Nanobody changes against an eL8/eL30/eS12/Gadd45 ribosomal protein domain

The nanobody in this study covered a largely helical surface of a ribosomal protein eL8/eL30/eS12/Gadd45 domain-containing protein. That surface joined the N-terminal helix to a helix near the C-terminus and mixed nonpolar side chains with lysine and arginine. All structures and binding effects described here were computed, not measured.

Target sequence: MNNKDKALNLLGLAQRAGKLVTGQGPVLESIRSKRGYYVILAKDASPRSIKQFTDKCHSYEIALNLDYTSEEISRAIGKNRKSCSLTDRGFAKSFASLHR

Starting nanobody: EVQLVESGGGLVQPGGSLRLSCAASGRTSSNYIDGWFRQAPGQEREFVALIYDDGSFIDYSDSAKGRFTISRDNAKNTVYLQMNSLKPEDTGVYFCAAMDISGSGGLYWGQGTQVTVSS

Predicted starting complex, target first:
Amino acid sequence: MNNKDKALNLLGLAQRAGKLVTGQGPVLESIRSKRGYYVILAKDASPRSIKQFTDKCHSYEIALNLDYTSEEISRAIGKNRKSCSLTDRGFAKSFASLHR
Amino acid sequence: EVQLVESGGGLVQPGGSLRLSCAASGRTSSNYIDGWFRQAPGQEREFVALIYDDGSFIDYSDSAKGRFTISRDNAKNTVYLQMNSLKPEDTGVYFCAAMDISGSGGLYWGQGTQVTVSS
């Protein structure tokens, strides 16, 4: 299994363990409150969304991943979503290590 | 159909050690992410450790790093958590989890085993 598949499975595990927030509003709030440690945004999100999340993550020094489509993210977490945020430091470190 | 049974919990003094086991049955493939989580009274369940089926990736929460070791015996279909230098804040119910990564999905939880660290 390649690292892309491992990372998507890790998102699924985080969602089911209650360590993932999903949806634009909750994800942006997780950035502002610093409760989110790593953000995943669909690479097929609108240019406006990509700019918004990129600017926000940069300002708050939170990692941003743009490697996955909305379909891949949605299938992994079991909800139709374009964005999610890892709210557990351990899951965030694990996810980051799969993208070096 | 995957069933997970935890064992090895108990009462231990601060500084002591425990080894938790998670015996799995009913697996339809060899490709699982296995992990340990814990839940203290009045708190949310928190991540402790994970290991991929092939052992290629292991990680720990900050609180577990350096004190706990996750391992797997594939012949026995069993995942272990060796917990050393235990502290009162490690007290809680420890759950093992397994996620099928062969394509069908599915996350399975054990019933939990109580760990109490107190003098």

Residues are numbered sequentially along each chain, without an antibody numbering scheme. At the start, the nanobody's CDR1 and CDR3 faced the N-terminal helix, CDR2 reached the target's Lys6 and Ser94, and the framework covered its Ala17, Gly90 and Phe91. Each round changed the current lead, meaning the best design so far, and was compared with it.

Round 1. L107A shortened a CDR3 leucine that rested against the target's Arg16. Predicted affinity was essentially unchanged, and the starting design remained the lead. Alanine still reached Arg16, which suggested that the rest of the leucine contributed little in this design.

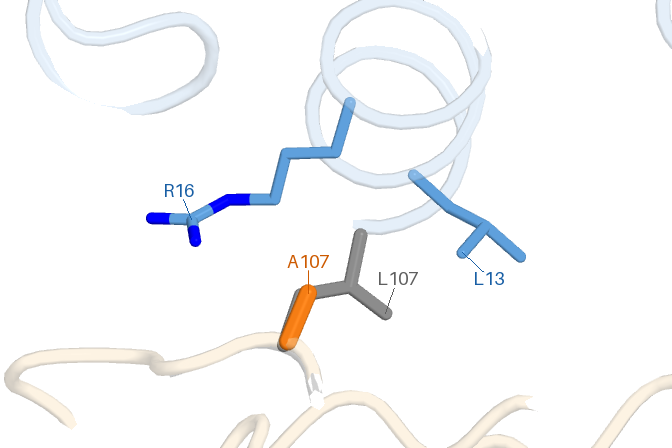
L107A beside the target's Leu13 and Arg16, with the old side chain in gray, the new one in orange and target residues in blue. Throughout, dashed lines are the polar contacts of just the one model drawn; the text goes by what most predictions agree on, which may be fewer bonds.

Round 2. Y52P/L107M replaced the same leucine along with Tyr52 in CDR2, which touched the target's Met1 and Lys6 and hydrogen-bonded to the Lys6 backbone. Predicted binding was weaker, and the pair was dropped. The variant could not be placed reliably. Proline lacks tyrosine's hydroxyl and constrains the backbone, but its effect could not be separated from methionine's.

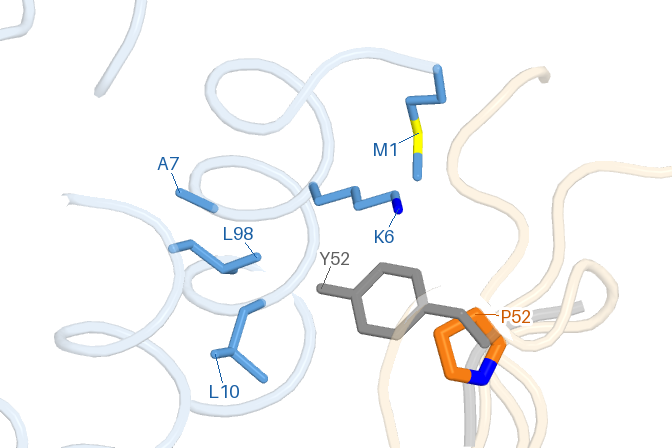
Y52P laid onto the earlier pose, near the target's Met1, Lys6 and Leu10.

Round 3. D59N turned an acid into an amide in CDR2, where Asp59 lay against the target's Ser94 and hydrogen-bonded to it. Predicted affinity rose sharply, and this became the current lead. Asparagine kept both interactions, while the nanobody's Asp62 settled against Lys93 and its Leu107 reached Ala17. These small differences hardly explained so large a gain. Possibly a neutral group was less costly to shield from water beside the serine.

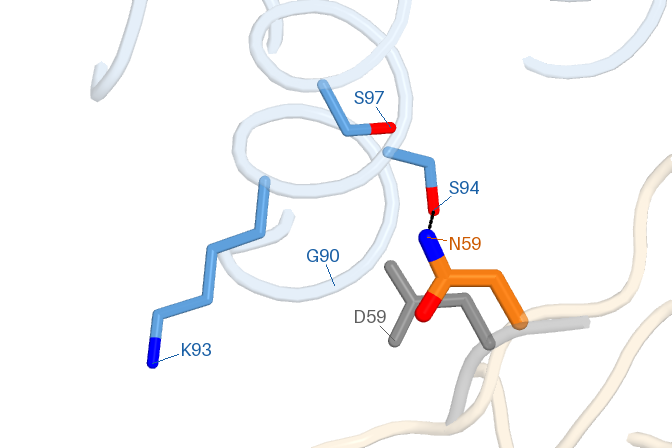
D59N with the target's Gly90, Lys93, Ser94 and Ser97.

Round 4. I33S put a small polar residue in place of a CDR1 isoleucine that touched the target's Asn9. Predicted binding was much weaker, so isoleucine stayed. No dependable binding arrangement emerged, but the loss suggested that this position needed nonpolar bulk.

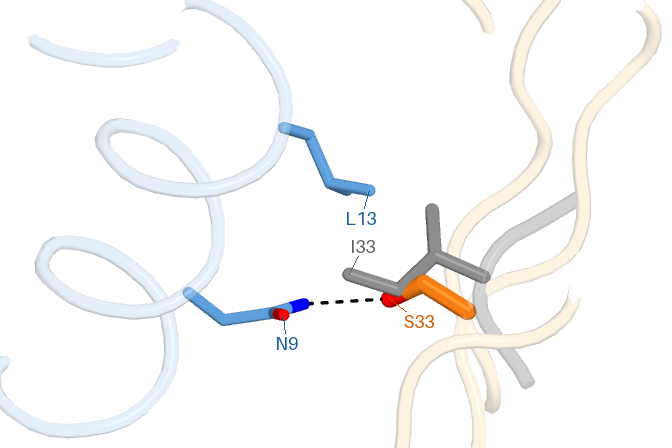
I33S near the target's Asn9 and Leu13.

Round 5. I33F/M99Y introduced aromatic rings at Ile33, next to the target's Asn9, and at Met99 in CDR3, which touched Asn9, Gly12 and Leu13. Predicted affinity was higher, and both changes were carried forward. Phe33 spread across Met1, Lys6, Asn9, Leu10 and Leu13. Tyr99 kept methionine's partners and added contact and a hydrogen bond with Arg16. Broader coverage of the helix probably outweighed the loss of the nanobody's Tyr52 hydrogen bond and its Phe57 contact with Ser94, though neither change could be credited alone.

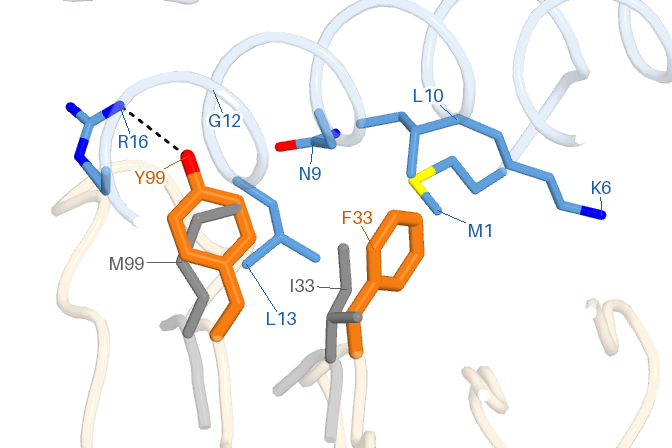
I33F/M99Y along the target's Met1, Lys6, Asn9, Leu10, Gly12, Leu13 and Arg16.

Round 6. I101S exchanged a CDR3 isoleucine, lying against the target's Met1 and Asn9, for serine. Predicted affinity fell steeply, and the change was discarded. Serine touched only Asn9. The nanobody's Phe57 regained Ser94 but lost Lys6, its Phe33 lost Met1, and its Leu107 lost Ala17. Isoleucine may therefore have helped position residues well beyond its own site.

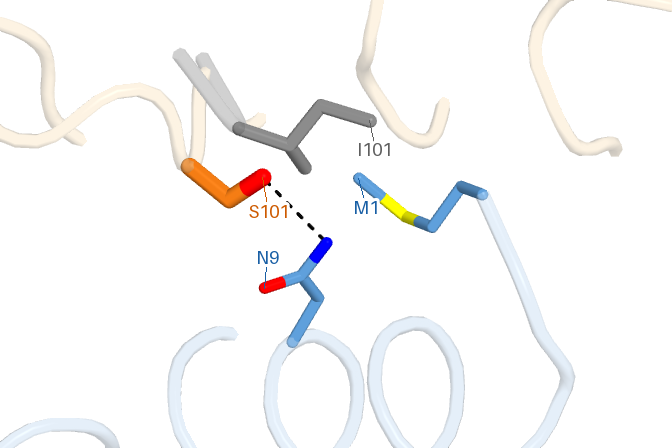
I101S beside the target's Met1 and Asn9.

Round 7. L107V placed a shorter, branched side chain where the nanobody's leucine now met the target's Leu13, Arg16 and Ala17. This was predicted to weaken binding greatly, and the lead stood. The modelled complex was too uncertain to interpret. Alanine had been tolerated in round 1, so leucine may have grown more important as its contacts widened, or valine's branching near the backbone may have fitted poorly.

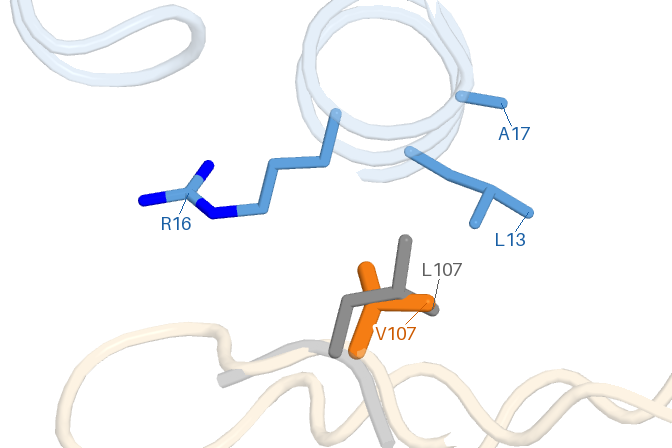
L107V with the target's Leu13, Arg16 and Ala17.

Round 8. F57Y/I101D added a hydroxyl to Phe57 in CDR2, which touched the target's Lys6 and Leu98, and put an acid at Ile101, beside Met1 and Asn9. Predicted affinity was far lower, and neither change was kept. There was no trustworthy placement to inspect. Given round 6, losing isoleucine could have been enough, leaving the effect of Tyr57 unknown.

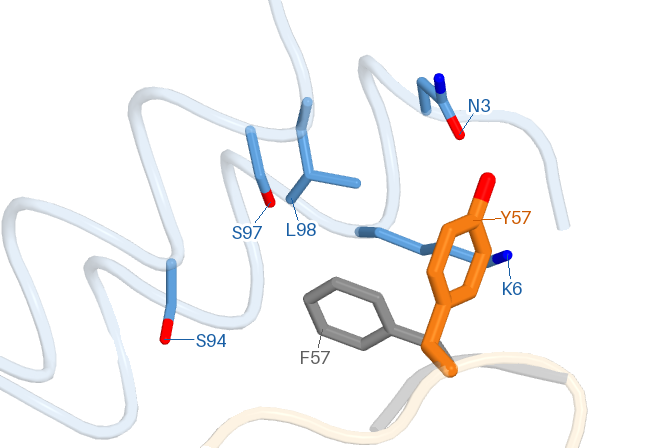
F57Y laid onto the earlier pose, near the target's Lys6, Ser94 and Leu98.

Round 9. Y52W enlarged the CDR2 ring that lay against the target's Met1 and Lys6. Predicted binding became much weaker, and tyrosine was retained. Tryptophan touched Lys6 but not Met1, and the nanobody's Phe33 lost its own contact with Lys6. The bulkier ring may have disturbed how the two loops shared this end of the helix.

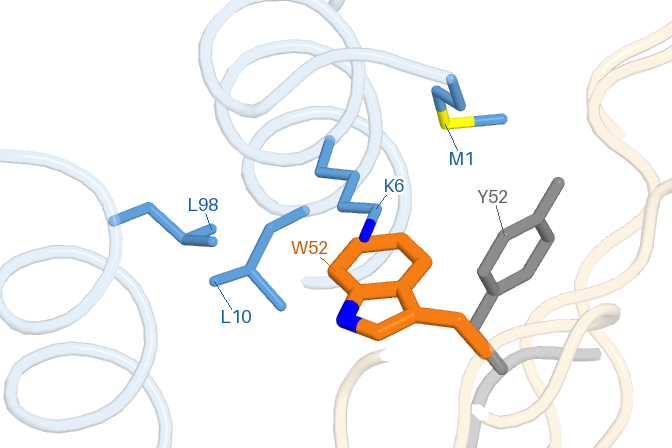
Y52W among the target's Met1, Lys6, Leu10 and Leu98.

Round 10. Y99L/I101L installed leucines in CDR3, where Tyr99 ran from the target's Asn9 to Arg16 and Ile101 touched Met1 and Asn9. Predicted affinity dropped a long way, leaving the lead in place. The nanobody adopted a different orientation. Leu99 met Asn9, Leu10 and Leu13 but not Arg16, while Leu101 only grazed Lys6, Leu10, Ser94 and Leu98. Nonpolar character alone was apparently insufficient to preserve the fit.

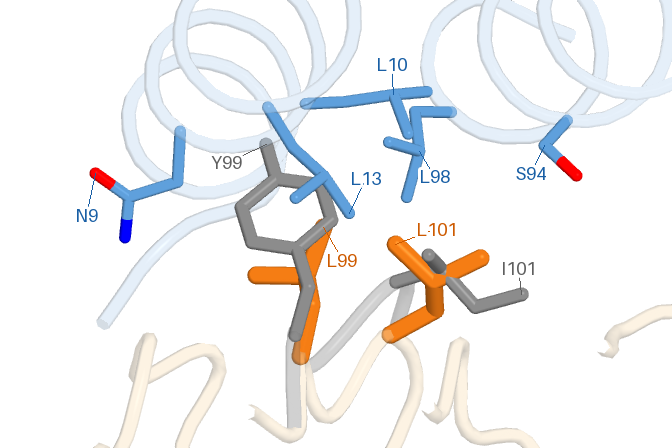
Y99L/I101L with the old nanobody laid onto the new pose, near the target's Asn9, Leu10, Leu13, Ser94 and Leu98.

Round 11. G105V/L107Q altered the nanobody's Gly105, whose backbone hydrogen-bonded to the target's Arg16, and Leu107, which touched Leu13, Arg16 and Ala17. The pair was predicted to weaken binding severely and was set aside. Its position on the target remained unclear. Valine might have strained the loop, or glutamine might have been too polar beside Leu13 and Ala17.

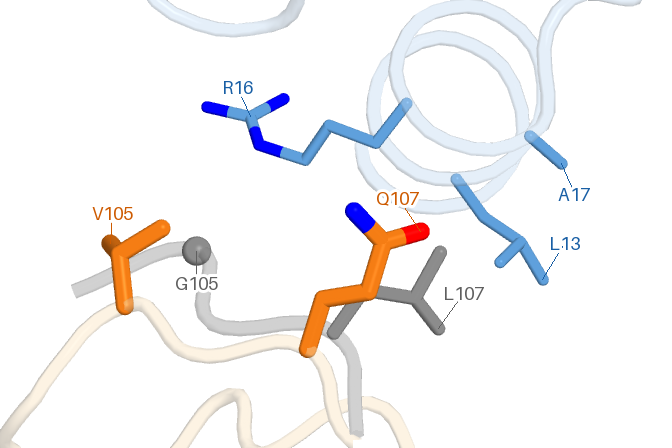
G105V/L107Q laid onto the earlier pose, beside the target's Leu13, Arg16 and Ala17.

Round 12. F33S removed the CDR1 ring that covered the target's Met1, Lys6, Asn9, Leu10 and Leu13. Predicted affinity fell heavily, so phenylalanine stayed. As in round 4, serine here gave no reliable complex, reinforcing the inference that this patch needed a substantial nonpolar partner.

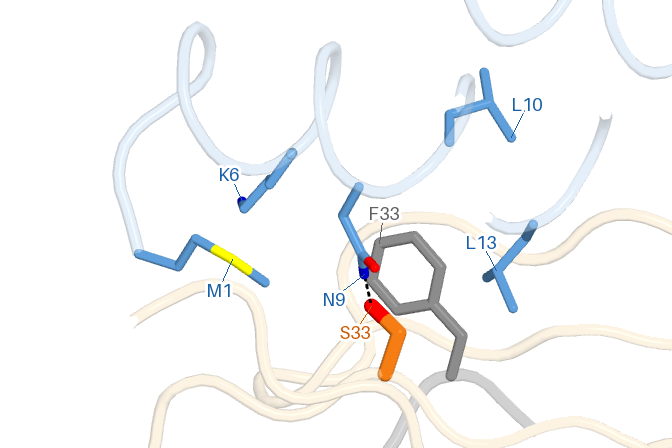
F33S facing the target's Met1, Lys6, Asn9, Leu10 and Leu13.

Round 13. I101F substituted an aromatic ring for the nanobody's isoleucine beside the target's Met1 and Asn9. Predicted binding was far weaker, and the lead was unchanged. Phenylalanine touched the same residues, so the contacts did not explain the loss. With both a smaller and a larger replacement disfavored, isoleucine's particular shape seemed to matter.

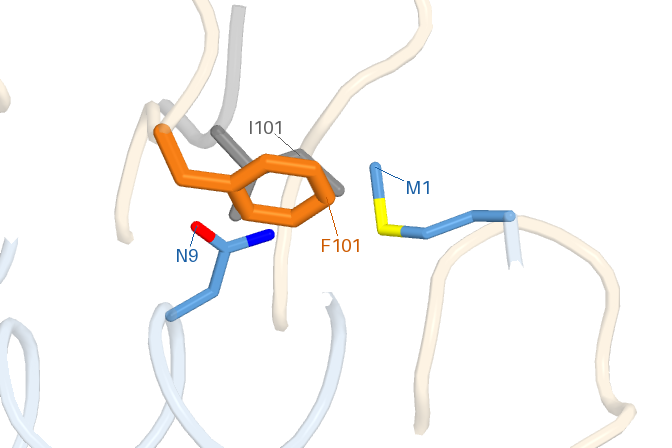
I101F next to the target's Met1 and Asn9.

Round 14. Y52D/G105R brought opposite charges into the nanobody at Tyr52, which touched the target's Met1 and Lys6, and Gly105, whose backbone bonded to Arg16. Predicted affinity rose, making this the current lead. Asp52 formed a salt bridge with Lys6, while Arg105 kept the backbone bond and added a hydrogen bond to Asn9. The nanobody's Phe57 regained Ser94, and its Phe33 lost Leu10. Either new polar interaction, or both, could have accounted for the gain.

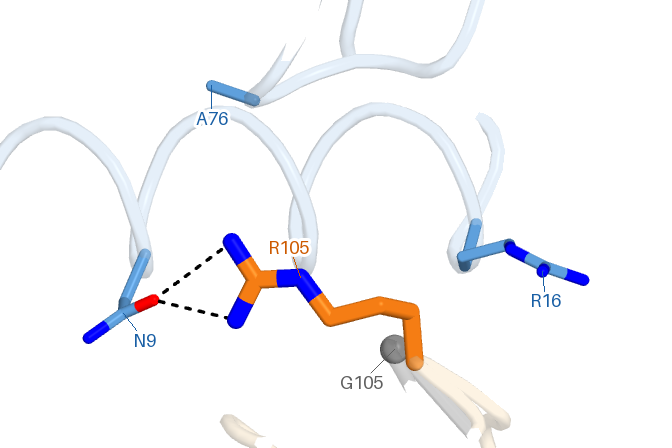
G105R with the target's Asn9, Arg16 and Ala76.

Round 15. Y99W/I101V enlarged the nanobody's Tyr99, which lay along the target's Asn9, Gly12, Leu13 and Arg16, and trimmed Ile101, which now touched only Asn9. Predicted affinity was much lower, and both changes were dropped. Tryptophan hydrogen-bonded to the Asn9 backbone and kept the other partners, and valine touched Met1 and Asn9, but the nanobody's Phe33 lost Met1. These contacts offered little explanation for so large a decline.

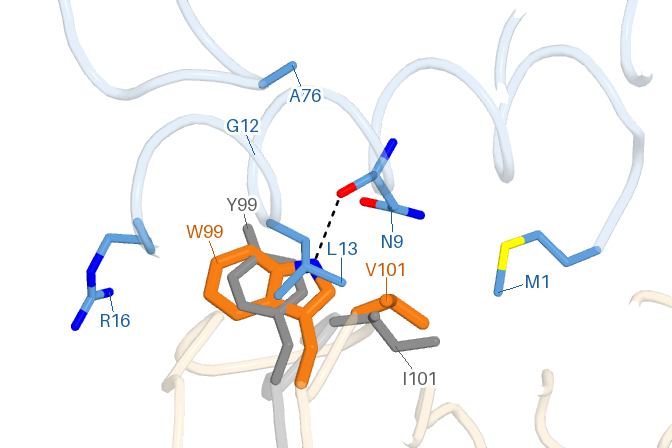
Y99W/I101V along the target's Met1, Asn9, Gly12, Leu13 and Arg16.

Round 16. L107T put a small, branched polar residue in place of the CDR3 leucine touching the target's Leu13, Arg16 and Ala17. It was predicted to weaken binding considerably, so leucine remained. Threonine reached only Arg16, and the nanobody's Arg105 lost its backbone bond to that residue. Elsewhere its Phe33 traded Met1 for Leu10, and its Leu50 met Phe91. As with valine, shorter reach or early branching may have unsettled the loop.

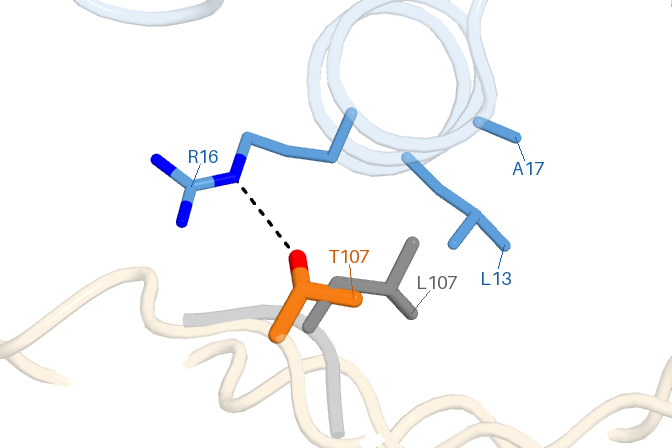
L107T beside the target's Leu13, Arg16 and Ala17.

Round 17. D52E/I101Q lengthened the nanobody acid paired with the target's Lys6 and placed an amide at Ile101, beside Asn9. Predicted binding was substantially weaker, and the pair was not adopted. Glutamate preserved the salt bridge, but glutamine touched Met1 instead of Asn9. The nanobody's Phe33 lost Met1 and its Phe57 lost Lys6, as in round 6, which made the missing isoleucine a plausible cause without clearing glutamate.

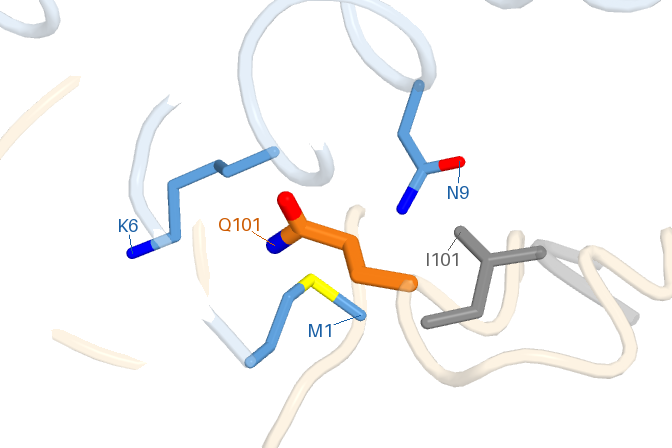
I101Q near the target's Met1, Lys6 and Asn9.

Round 18. D52F/I101L replaced the nanobody's Asp52, salt-bridged to the target's Lys6, with a ring, and swapped Ile101, beside Asn9, for its isomer. Predicted affinity fell sharply, and the lead held. Phe52 touched Met1 and Lys6, and Leu101 touched Met1 and Asn9, while the nanobody's Phe33 traded Met1 for Leu10. Both the salt bridge and the nanobody's Ser56 hydrogen bond to Lys6 disappeared. That loss of polar partners may have contributed, as may the altered shape at position 101.

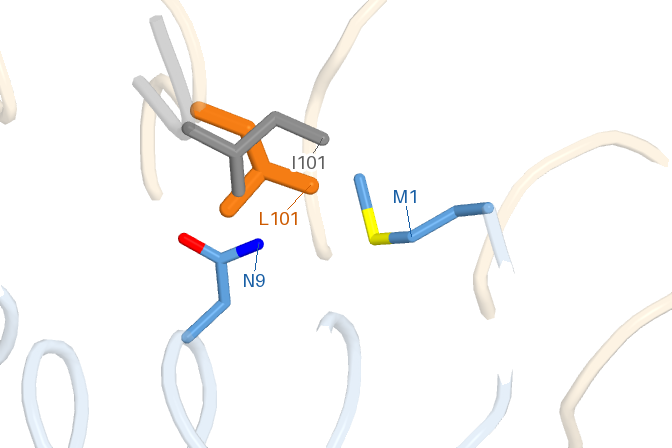
I101L with the target's Met1 and Asn9.

The best design came from round 14 and carried I33F/Y52D/D59N/M99Y/G105R. Its predicted binding was far stronger than that of the starting nanobody, and its interface was modelled with confidence.

Final nanobody: EVQLVESGGGLVQPGGSLRLSCAASGRTSSNYFDGWFRQAPGQEREFVALIDDDGSFINYSDSAKGRFTISRDNAKNTVYLQMNSLKPEDTGVYFCAAYDISGSRGLYWGQGTQVTVSS

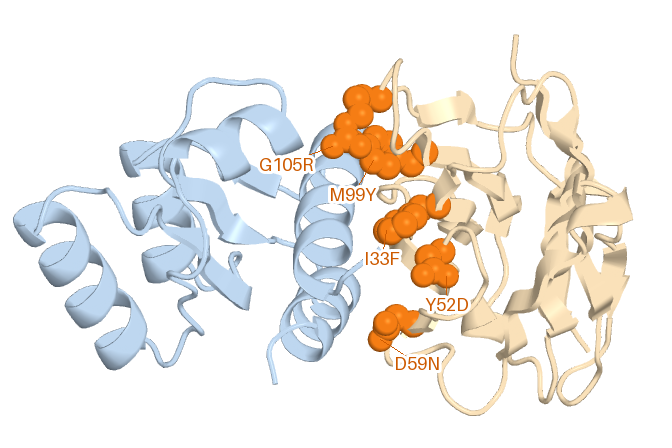
The whole final complex, with the target in pale blue, the nanobody in pale orange and the side chains that differ from the start as orange spheres.

Overall, the predictions favored nonpolar cover along the target's N-terminal helix, with polar partners at its edges. The nanobody's aromatic Phe33 and Tyr99 together spanned the target from Met1 to Arg16, Ile101 sat against Asn9, and Leu107 covered Leu13, Arg16 and Ala17. An acid at position 52 paired with Lys6, and an arginine at 105 bonded to Asn9, although their benefit was seen only together. Facing the target's Ser94, neutral Asn59 was strongly preferred to aspartate.

The nanobody's Phe37, Phe47 and Phe57 supplied further nonpolar cover, and its Glu44 and Asp62 formed salt bridges with the target's Lys19 and Lys93, but none was varied alone. The predictions argued against serine at nanobody position 33, tryptophan at 52, and valine or threonine at 107. Every design that replaced Ile101 had much lower predicted affinity, making it a residue to preserve despite its modest contact with the target.